Mutations in a minibinder designed against GlcNAc-PI de-N-acetylase

A lysine on a helix of the target, GlcNAc-PI de-N-acetylase from Bacteroidota, met three consecutive residues of the 93-residue starting binder. All structures and binding outcomes described here were computed, not measured.

Target sequence: MNEPLKLYILSPHIDDAAFGLALTISKCANNNIPVTIINCFTVTKWTAIPVENKETIAVSLLRKSEDAAFYKTLNENIKIVNLDLLDAPLRNGYIFQEQPFQQNELDLIEELKNLLEQMVDGLLLCPLGIGSHIDHAICRAAAVKLYDKTDVLFYEDLPYAKRISHQQLELHVKKLEEDLGVSLVNNTDGLLNCNIDKEQAIRLYKSQMNEEISSEIIAHLNDLKGERIWSEETLLNKLRTALQK

Starting binder: MDELEKLKVNKVIFIDVFTSGDFIYRYYIYINDDRYIFVTERVDLETFKLIEEEREELNDKKDARKVIKDILDKYYSDKFFKPLIKKKLKRLK

Predicted starting complex, target first:
């Protein structure tokens, strides 16, 4: 007789959880599984689409507004937490990891890990780390530091996961398995019966959505017939059981 | 707008949004020439058009901390959010 399931989703930037997991989030929330979105690097000047006001305050408010509107559309009970860490361009001026973590990044990993340890009392879904973005790598590193204490699962970073071959993705997962000392399995079952149109829903992120990004996310969804999650088998079985009620 | 570029991350001490009803409420506090400026915006949830804006100069850092705490207590009333509230207030130390 286990405790009711709760889901926490680590989103490196605003939109990452939605791009990777919109259908999963909707289905969990509509099955009365508490869902909390933890957005990490939410102070930013970045947009993929030109915007009128490019200042940090304006862009950060805009992106938070898009996120709030998106989750309100999915389910009013979804909780959103914005950590207001500075994104990579504001910290360093670079975004891709080309070397081992520097000390300031190790400090961020430890800060994030400590906060998650205090807040997370359920399943923690974090990025798989596809695409070499340093902020995604920091989020995954923090979650991995909690692996012995917290039930951790991994979602695929989009659109990045669409941009690599199946073989490259499998190699990435194999390296993660080796680093963790575990076997990871995947599942996409049961998401085809969601009652939302993912393509329409994610366009609420207007500052980030162009036709290329949209088509990559939807192609990945169609290729997989769902949203792929990797974990130890027992954790995926927990999630599937909760969704079946 | 060039002056707004000086509102770099180091000068923004609070920034967050919350939904209530058909609206998005945006809150931020920034420092301009050692002055703490608190801004509240009420925005239409569907159009993102600004409906109402209030700007207020706060007396000092202590007033800014109180405003931040009041906002967070209003929207994060669940005990689950206590570590988050503590973290956000720490930025003012």

Each trial mutated the best design so far, the incumbent, and was compared with it. Mutated residues belong to the binder, and their contact partners to the target.

Trial 1, p.Thr19Ala, changed a first-strand residue resting on target Ala68. Predicted binding was undisturbed. Alanine kept the contact, suggesting that the hydroxyl was dispensable. The starting design remained the incumbent.

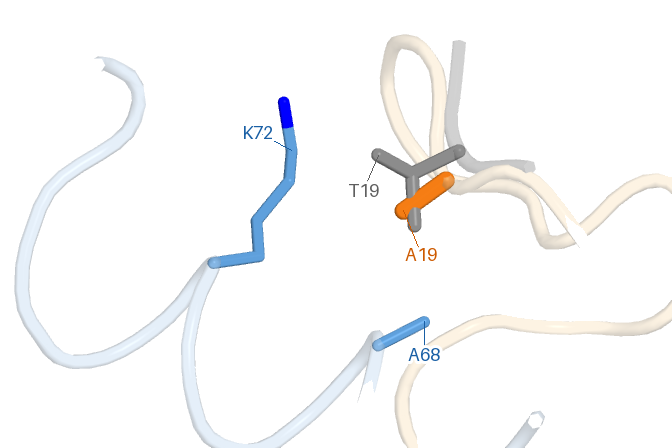
Close-up of p.Thr19Ala near Ala68 and Lys72, with the old side chain gray, the new one orange and target residues blue. Throughout, dashed lines are the polar contacts of just the one model drawn; the text follows the consensus of the predictions, so the two can differ.

Trial 2, p.Leu7Ile/p.Val17Ser, altered a first-helix leucine grazing target Thr56 and Ile57 and a first-strand valine against Leu61 and Lys64. The pair severely compromised predicted affinity and was discarded. No reliable complex emerged. Serine may have been too polar for the valine's site, although neither mutation was tested alone.

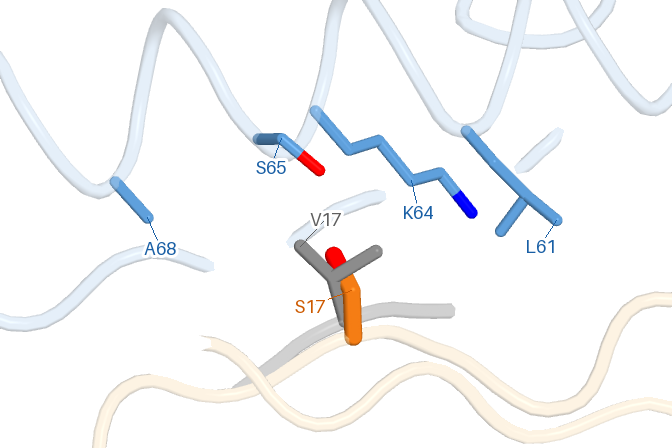
p.Val17Ser beside target Leu61, Lys64, Ser65 and Ala68.

Trial 3, p.Leu45Tyr, replaced a loop residue lying on target Ala69 and Lys72. Modelled binding stayed about where it was, as did the incumbent. Tyrosine touched the same residues, so the ring apparently fitted without adding anything.

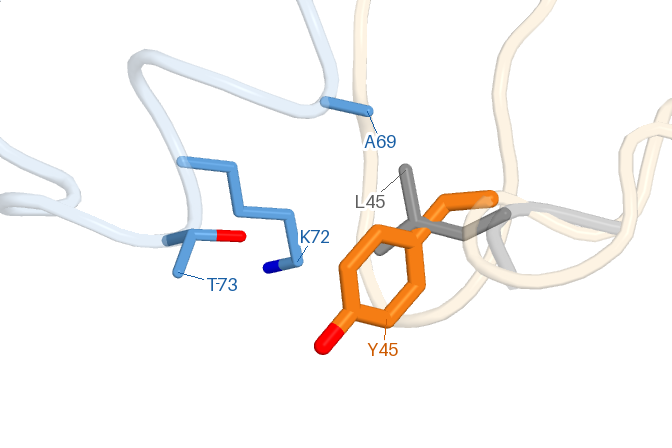
p.Leu45Tyr beside target Ala69, Lys72 and Thr73.

Trial 4, p.Ile24Asn/p.Tyr28Val, changed two second-strand residues, the first against target Ser65 and the second across Ile57 and Leu61. The predicted interaction was undermined, and the pair was dropped. Asparagine hydrogen-bonded to the Ser65 backbone, while valine reached only Leu61. Reduced nonpolar coverage at either position could have been responsible.

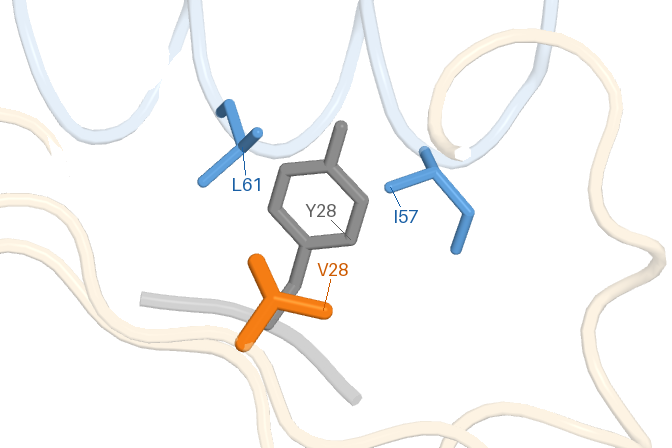
p.Tyr28Val beside target Ile57 and Leu61.

Trial 5, p.Glu5Asp/p.Ile15Ser, altered a first-helix glutamate without a steady partner and a first-strand isoleucine that covered target Ile57, Ser60 and Leu61 and bonded through its backbone to Lys64. The mutations spared predicted affinity but were not retained. Aspartate brushed Glu55 and Thr56. Serine kept the backbone bond and added another hydrogen bond to Lys64, perhaps offsetting the lost packing, while binder Asp16 lost its salt bridge to that lysine.

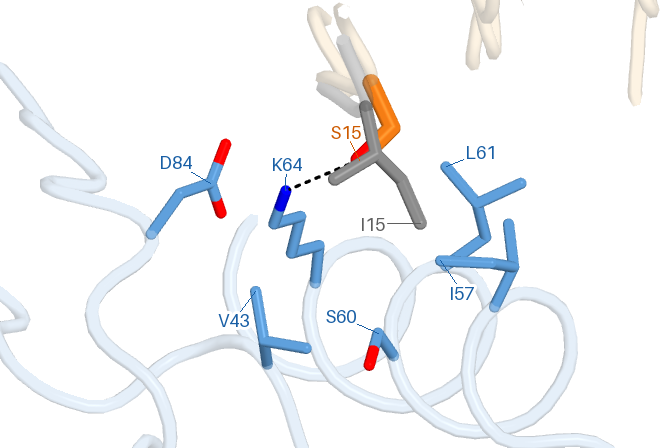
p.Ile15Ser among target Ile57, Ser60, Leu61 and Lys64.

Trial 6, p.Ile24Ser/p.Phe48Tyr, changed the isoleucine on target Ser65 and a loop phenylalanine spanning Leu62, Ser65, Glu66 and Ala69. Modelled binding got much worse, and the variant was set aside. Serine scarcely reached Ser65. Tyrosine left Ala69, touched Lys206 and hydrogen-bonded to the Leu204 backbone. The new bond apparently could not make up for disturbed packing at one or both positions.

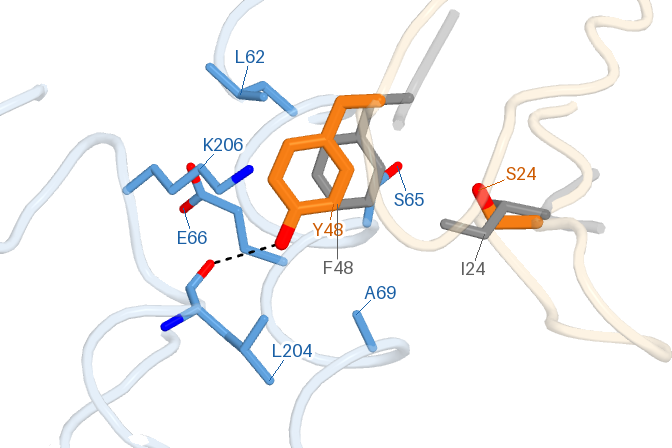
p.Ile24Ser/p.Phe48Tyr near target Leu62, Ser65, Glu66, Ala69, Leu204 and Lys206.

Trial 7, p.Asp16Ser/p.Val17Trp, replaced the valine against target Leu61 and Lys64 and the adjacent aspartate, which formed a salt bridge with Lys64 and a hydrogen bond with Asn82, close to the like-charged Asp84. The predicted interaction was badly undermined, and the incumbent stood. The binder could not be placed with confidence, possibly because tryptophan crowded the target helix.

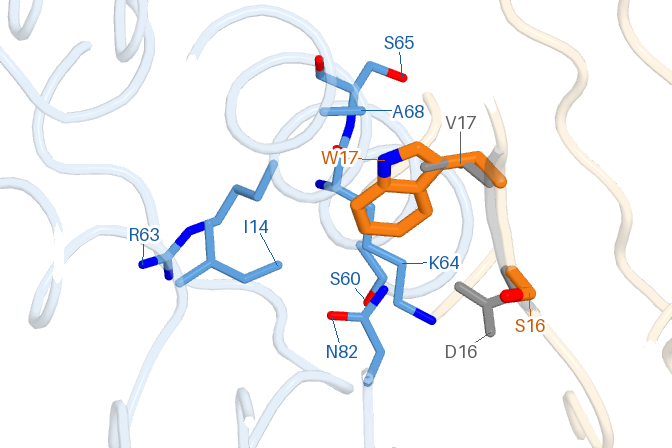
p.Asp16Ser/p.Val17Trp laid onto the earlier pose, near target Ser60, Lys64, Ser65 and Asn82.

Trial 8, p.Ile15Phe/p.Thr19Glu, revisited the isoleucine over target Ile57, Ser60 and Leu61 and the threonine on Ala68. The pair compromised predicted affinity and was not kept. Phenylalanine extended its packing to Val43, Lys64 and Asp84, and glutamate traded Ala68 for a salt bridge with Lys72. These gains did not explain the decline, although binder Tyr28 lost Ile57, which might reflect crowding by the new ring.

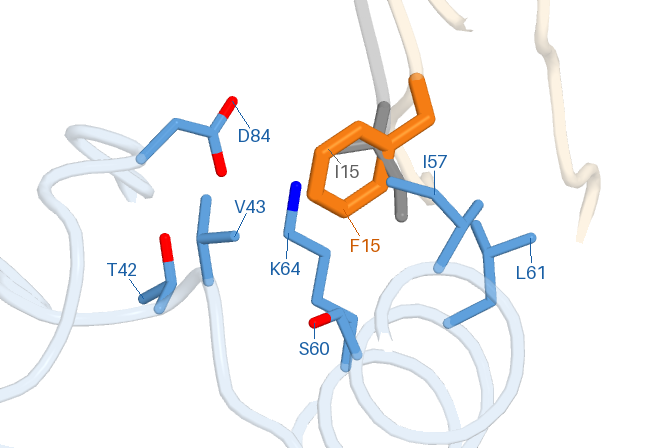
p.Ile15Phe among target Val43, Ile57, Ser60, Leu61, Lys64 and Asp84.

Trial 9, p.Gly21Asn/p.Ile24Val, altered a loop glycine whose backbone bonded to target Lys72, along with the isoleucine on Ser65. Computed binding hardly moved, and the incumbent was retained. Both contacts survived. A backbone bond needs no particular side chain, and valine, unlike the earlier polar replacements, probably preserved enough branched nonpolar surface.

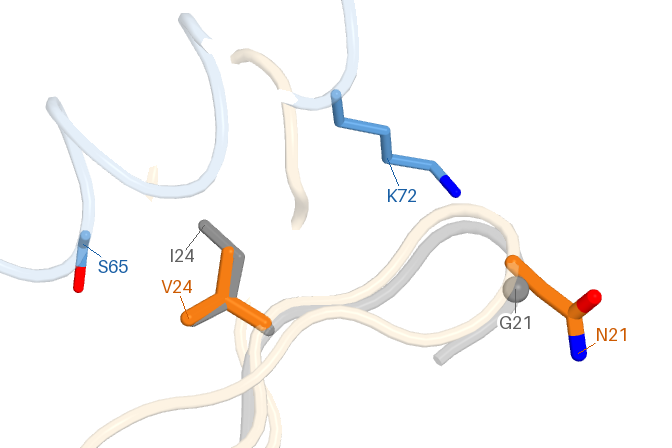
p.Gly21Asn/p.Ile24Val beside target Ser65 and Lys72.

Trial 10, p.Lys87Val, replaced a third-helix lysine that lay on target Leu115 and formed a salt bridge with Glu111. This mutation alone sharply undermined the predicted interaction and was discarded. No dependable binding pose remained. Valine lacks both the reach and the charge of lysine, and it favors helices less, so several losses may have combined.

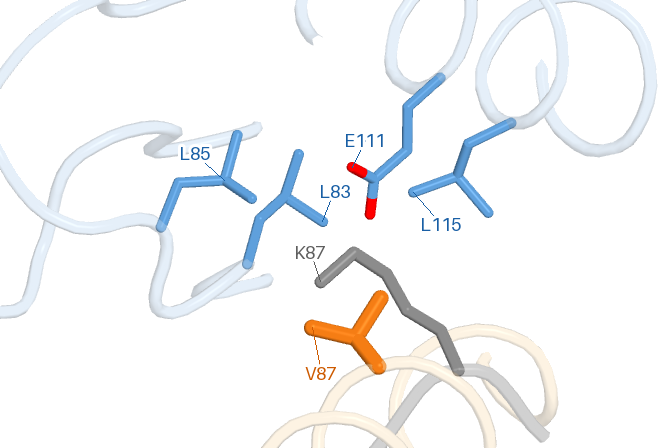
p.Lys87Val laid onto the earlier pose, near target Leu83, Leu85, Glu111 and Leu115.

Trial 11, p.Asn32Asp, changed a second-strand residue with no steady target contact. The mutation spared predicted affinity and left the incumbent in place. Aspartate found no partner either, so its charge presumably lay too far away to matter.

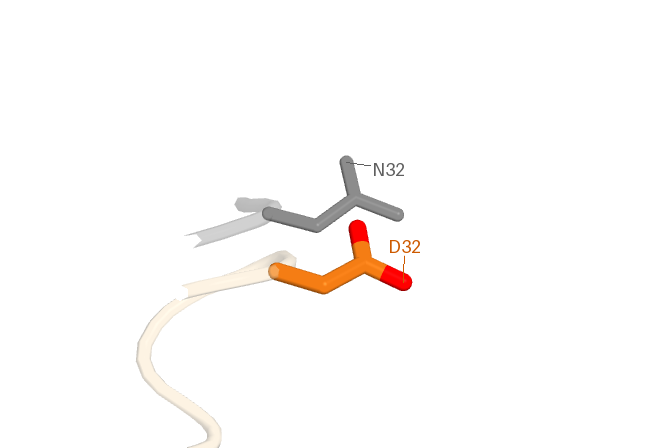
p.Asn32Asp, with no target residue close enough to be drawn.

Trial 12, p.Val9Leu/p.Arg26Ile, altered a first-helix valine touching target Val43 and Leu86 and a second-strand arginine that lay along Leu61 and hydrogen-bonded to Ser65. Modelled binding got far worse, and the pair was dropped. Leucine retained only Val43, and isoleucine only Leu61. Binder Val17, Tyr28 and Phe48 also lost packing against the target helix, suggesting a wider loosening that could not be assigned to either mutation.

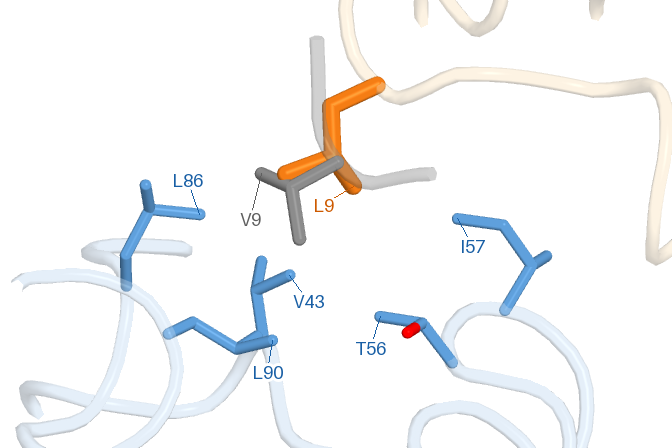
p.Val9Leu near target Val43, Thr56, Ile57, Leu86 and Leu90.

Trial 13, p.Val17Gln/p.Leu84Pro, replaced the valine against target Leu61 and Lys64 and a third-helix leucine on Val81. The predicted interaction was severely undermined, and the variant was abandoned. As with the other Val17 replacements, no convincing complex formed. Glutamine may have fitted poorly, but proline, which disrupts helical hydrogen bonding, was an equally plausible cause.

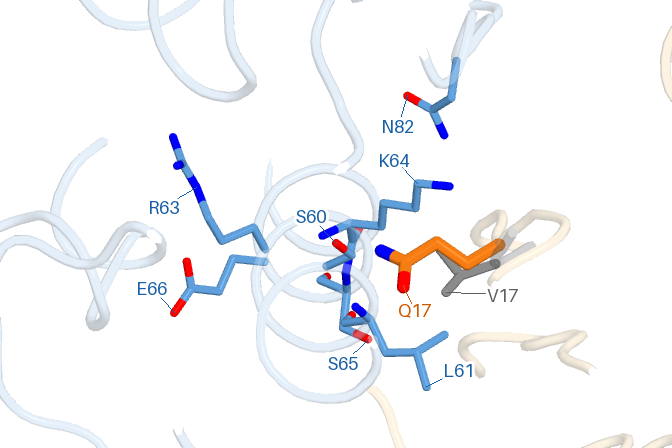
p.Val17Gln laid onto the earlier pose, near target Leu61, Lys64, Ser65 and Asn82.

Trial 14, p.Tyr76His, changed a loop tyrosine hydrogen-bonded to the backbone of target Ile80. The mutation boosted predicted affinity, and this design became the incumbent. Histidine made no steady contact, but the binder shifted. Its Glu5 and Val9 gained target Thr56 and its Lys8 formed a salt bridge with Glu55, while its Ile15 left Ile57 and Leu61. Releasing the tyrosine may have allowed a better overall fit.

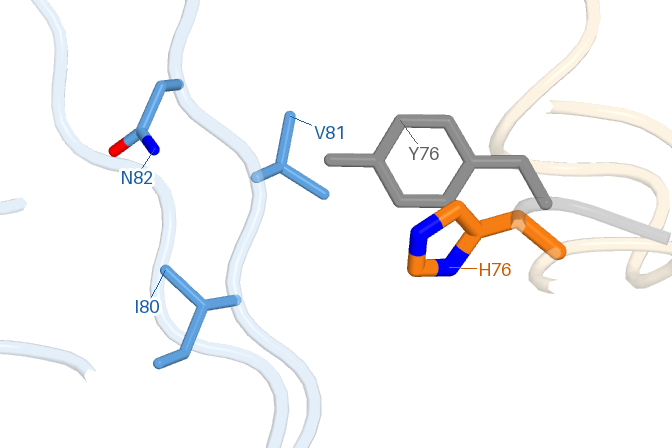
p.Tyr76His near target Ile80, Val81 and Asn82.

Trial 15, p.Phe14Gln/p.Arg26Tyr, altered a first-strand phenylalanine, now covering target Ile57, Ser60, Leu61 and Asp84, and the arginine on Leu61 and Ser65. Computed binding got much worse, and the pair was not kept. Glutamine offered only a hydrogen bond to Lys64, whereas tyrosine packed and hydrogen-bonded with both of the arginine's partners. Loss of the phenylalanine's packing was the more visible explanation, though a need for arginine could not be excluded.

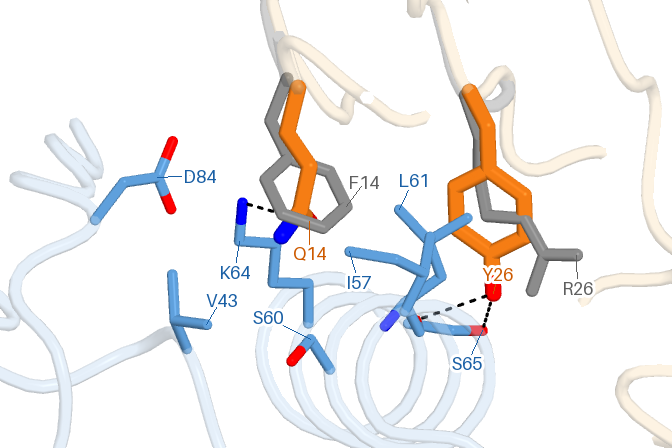
p.Phe14Gln/p.Arg26Tyr near target Ile57, Ser60, Leu61, Lys64, Ser65 and Asp84.

Trial 16, p.Phe80Ile/p.Pro83Ile, changed two third-helix residues, a phenylalanine on target Thr36, Val81 and Met119 and a proline on Gln118 and Met119. The predicted interaction was reinforced, and both mutations joined p.Tyr76His in the incumbent. Binder Ile80 touched only Val81, and Ile83 kept the proline's partners. Binder Lys79, Leu84 and Lys87 gained packing on target Met119, Val81 and Leu115, respectively, although Phe81 left Val81. Less bulk or a more regular helix may have improved the seating.

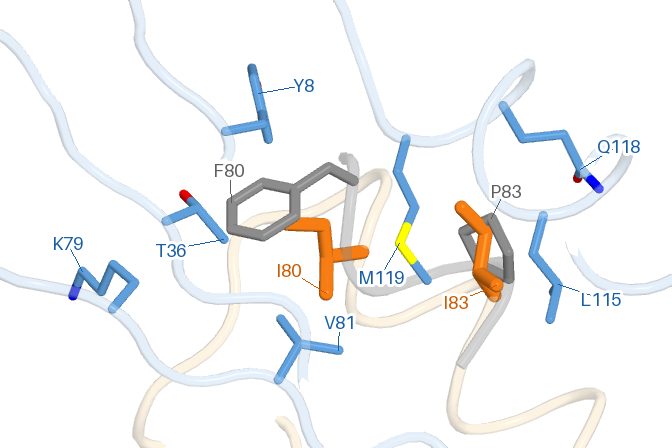
p.Phe80Ile/p.Pro83Ile near target Thr36, Val81, Leu115, Gln118 and Met119.

Trial 17, p.Glu41Tyr/p.Phe48Leu, replaced a third-strand glutamate grazing target Leu61 and the phenylalanine spanning Leu62, Ser65, Glu66, Ala69 and now Lys206. The pair severely compromised predicted affinity and was discarded. Tyrosine found no steady partner, leucine only skimmed the site, and the binder shifted, its Glu5 losing bonds to target Lys45 and Thr56. Together with trial 6, this suggested a close fit for phenylalanine, although neither trial isolated it.

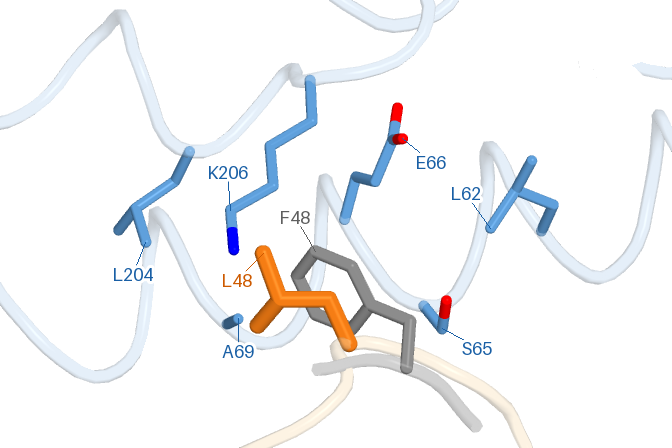
p.Phe48Leu near target Leu62, Ser65, Glu66, Ala69 and Lys206.

The best design was that of trial 16, p.Tyr76His/p.Phe80Ile/p.Pro83Ile, with a confidently modelled interface and predicted binding far better than at the start.

Final binder: MDELEKLKVNKVIFIDVFTSGDFIYRYYIYINDDRYIFVTERVDLETFKLIEEEREELNDKKDARKVIKDILDKYHSDKIFKILIKKKLKRLK

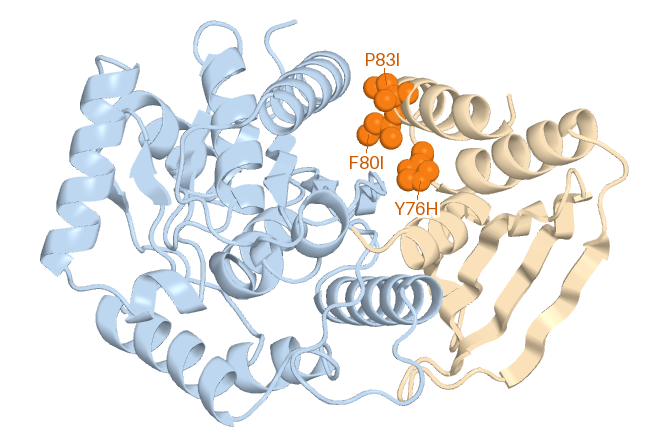
The final complex, with the target pale blue, the binder pale orange and side chains that differ from the start as orange spheres.

Along the target helix from Ile57 to Lys72, the predictions favored nonpolar packing, with binder Phe14 over Ile57 and Leu61, Val17 against Lys64, isoleucine or valine at position 24 on Ser65, and Phe48 between Leu62 and Ala69. They also favored keeping Arg26, which combined packing with a hydrogen bond. These preferences rested on paired mutations and remained tentative.

On the neighboring surface, the clearest predicted needs came from single mutations: the long, positive Lys87 reaching target Glu111, and histidine rather than tyrosine at binder position 76. Isoleucines at binder positions 80 and 83 were favored together, facing target Val81 and Met119. Alanine at binder position 19, tyrosine at 45 and aspartate at 32 were tolerated. The predictions argued against polar or oversized replacements for Val17, proline at position 84, and trading the packing of Phe14, Ile24 or Phe48 for an extra hydrogen bond.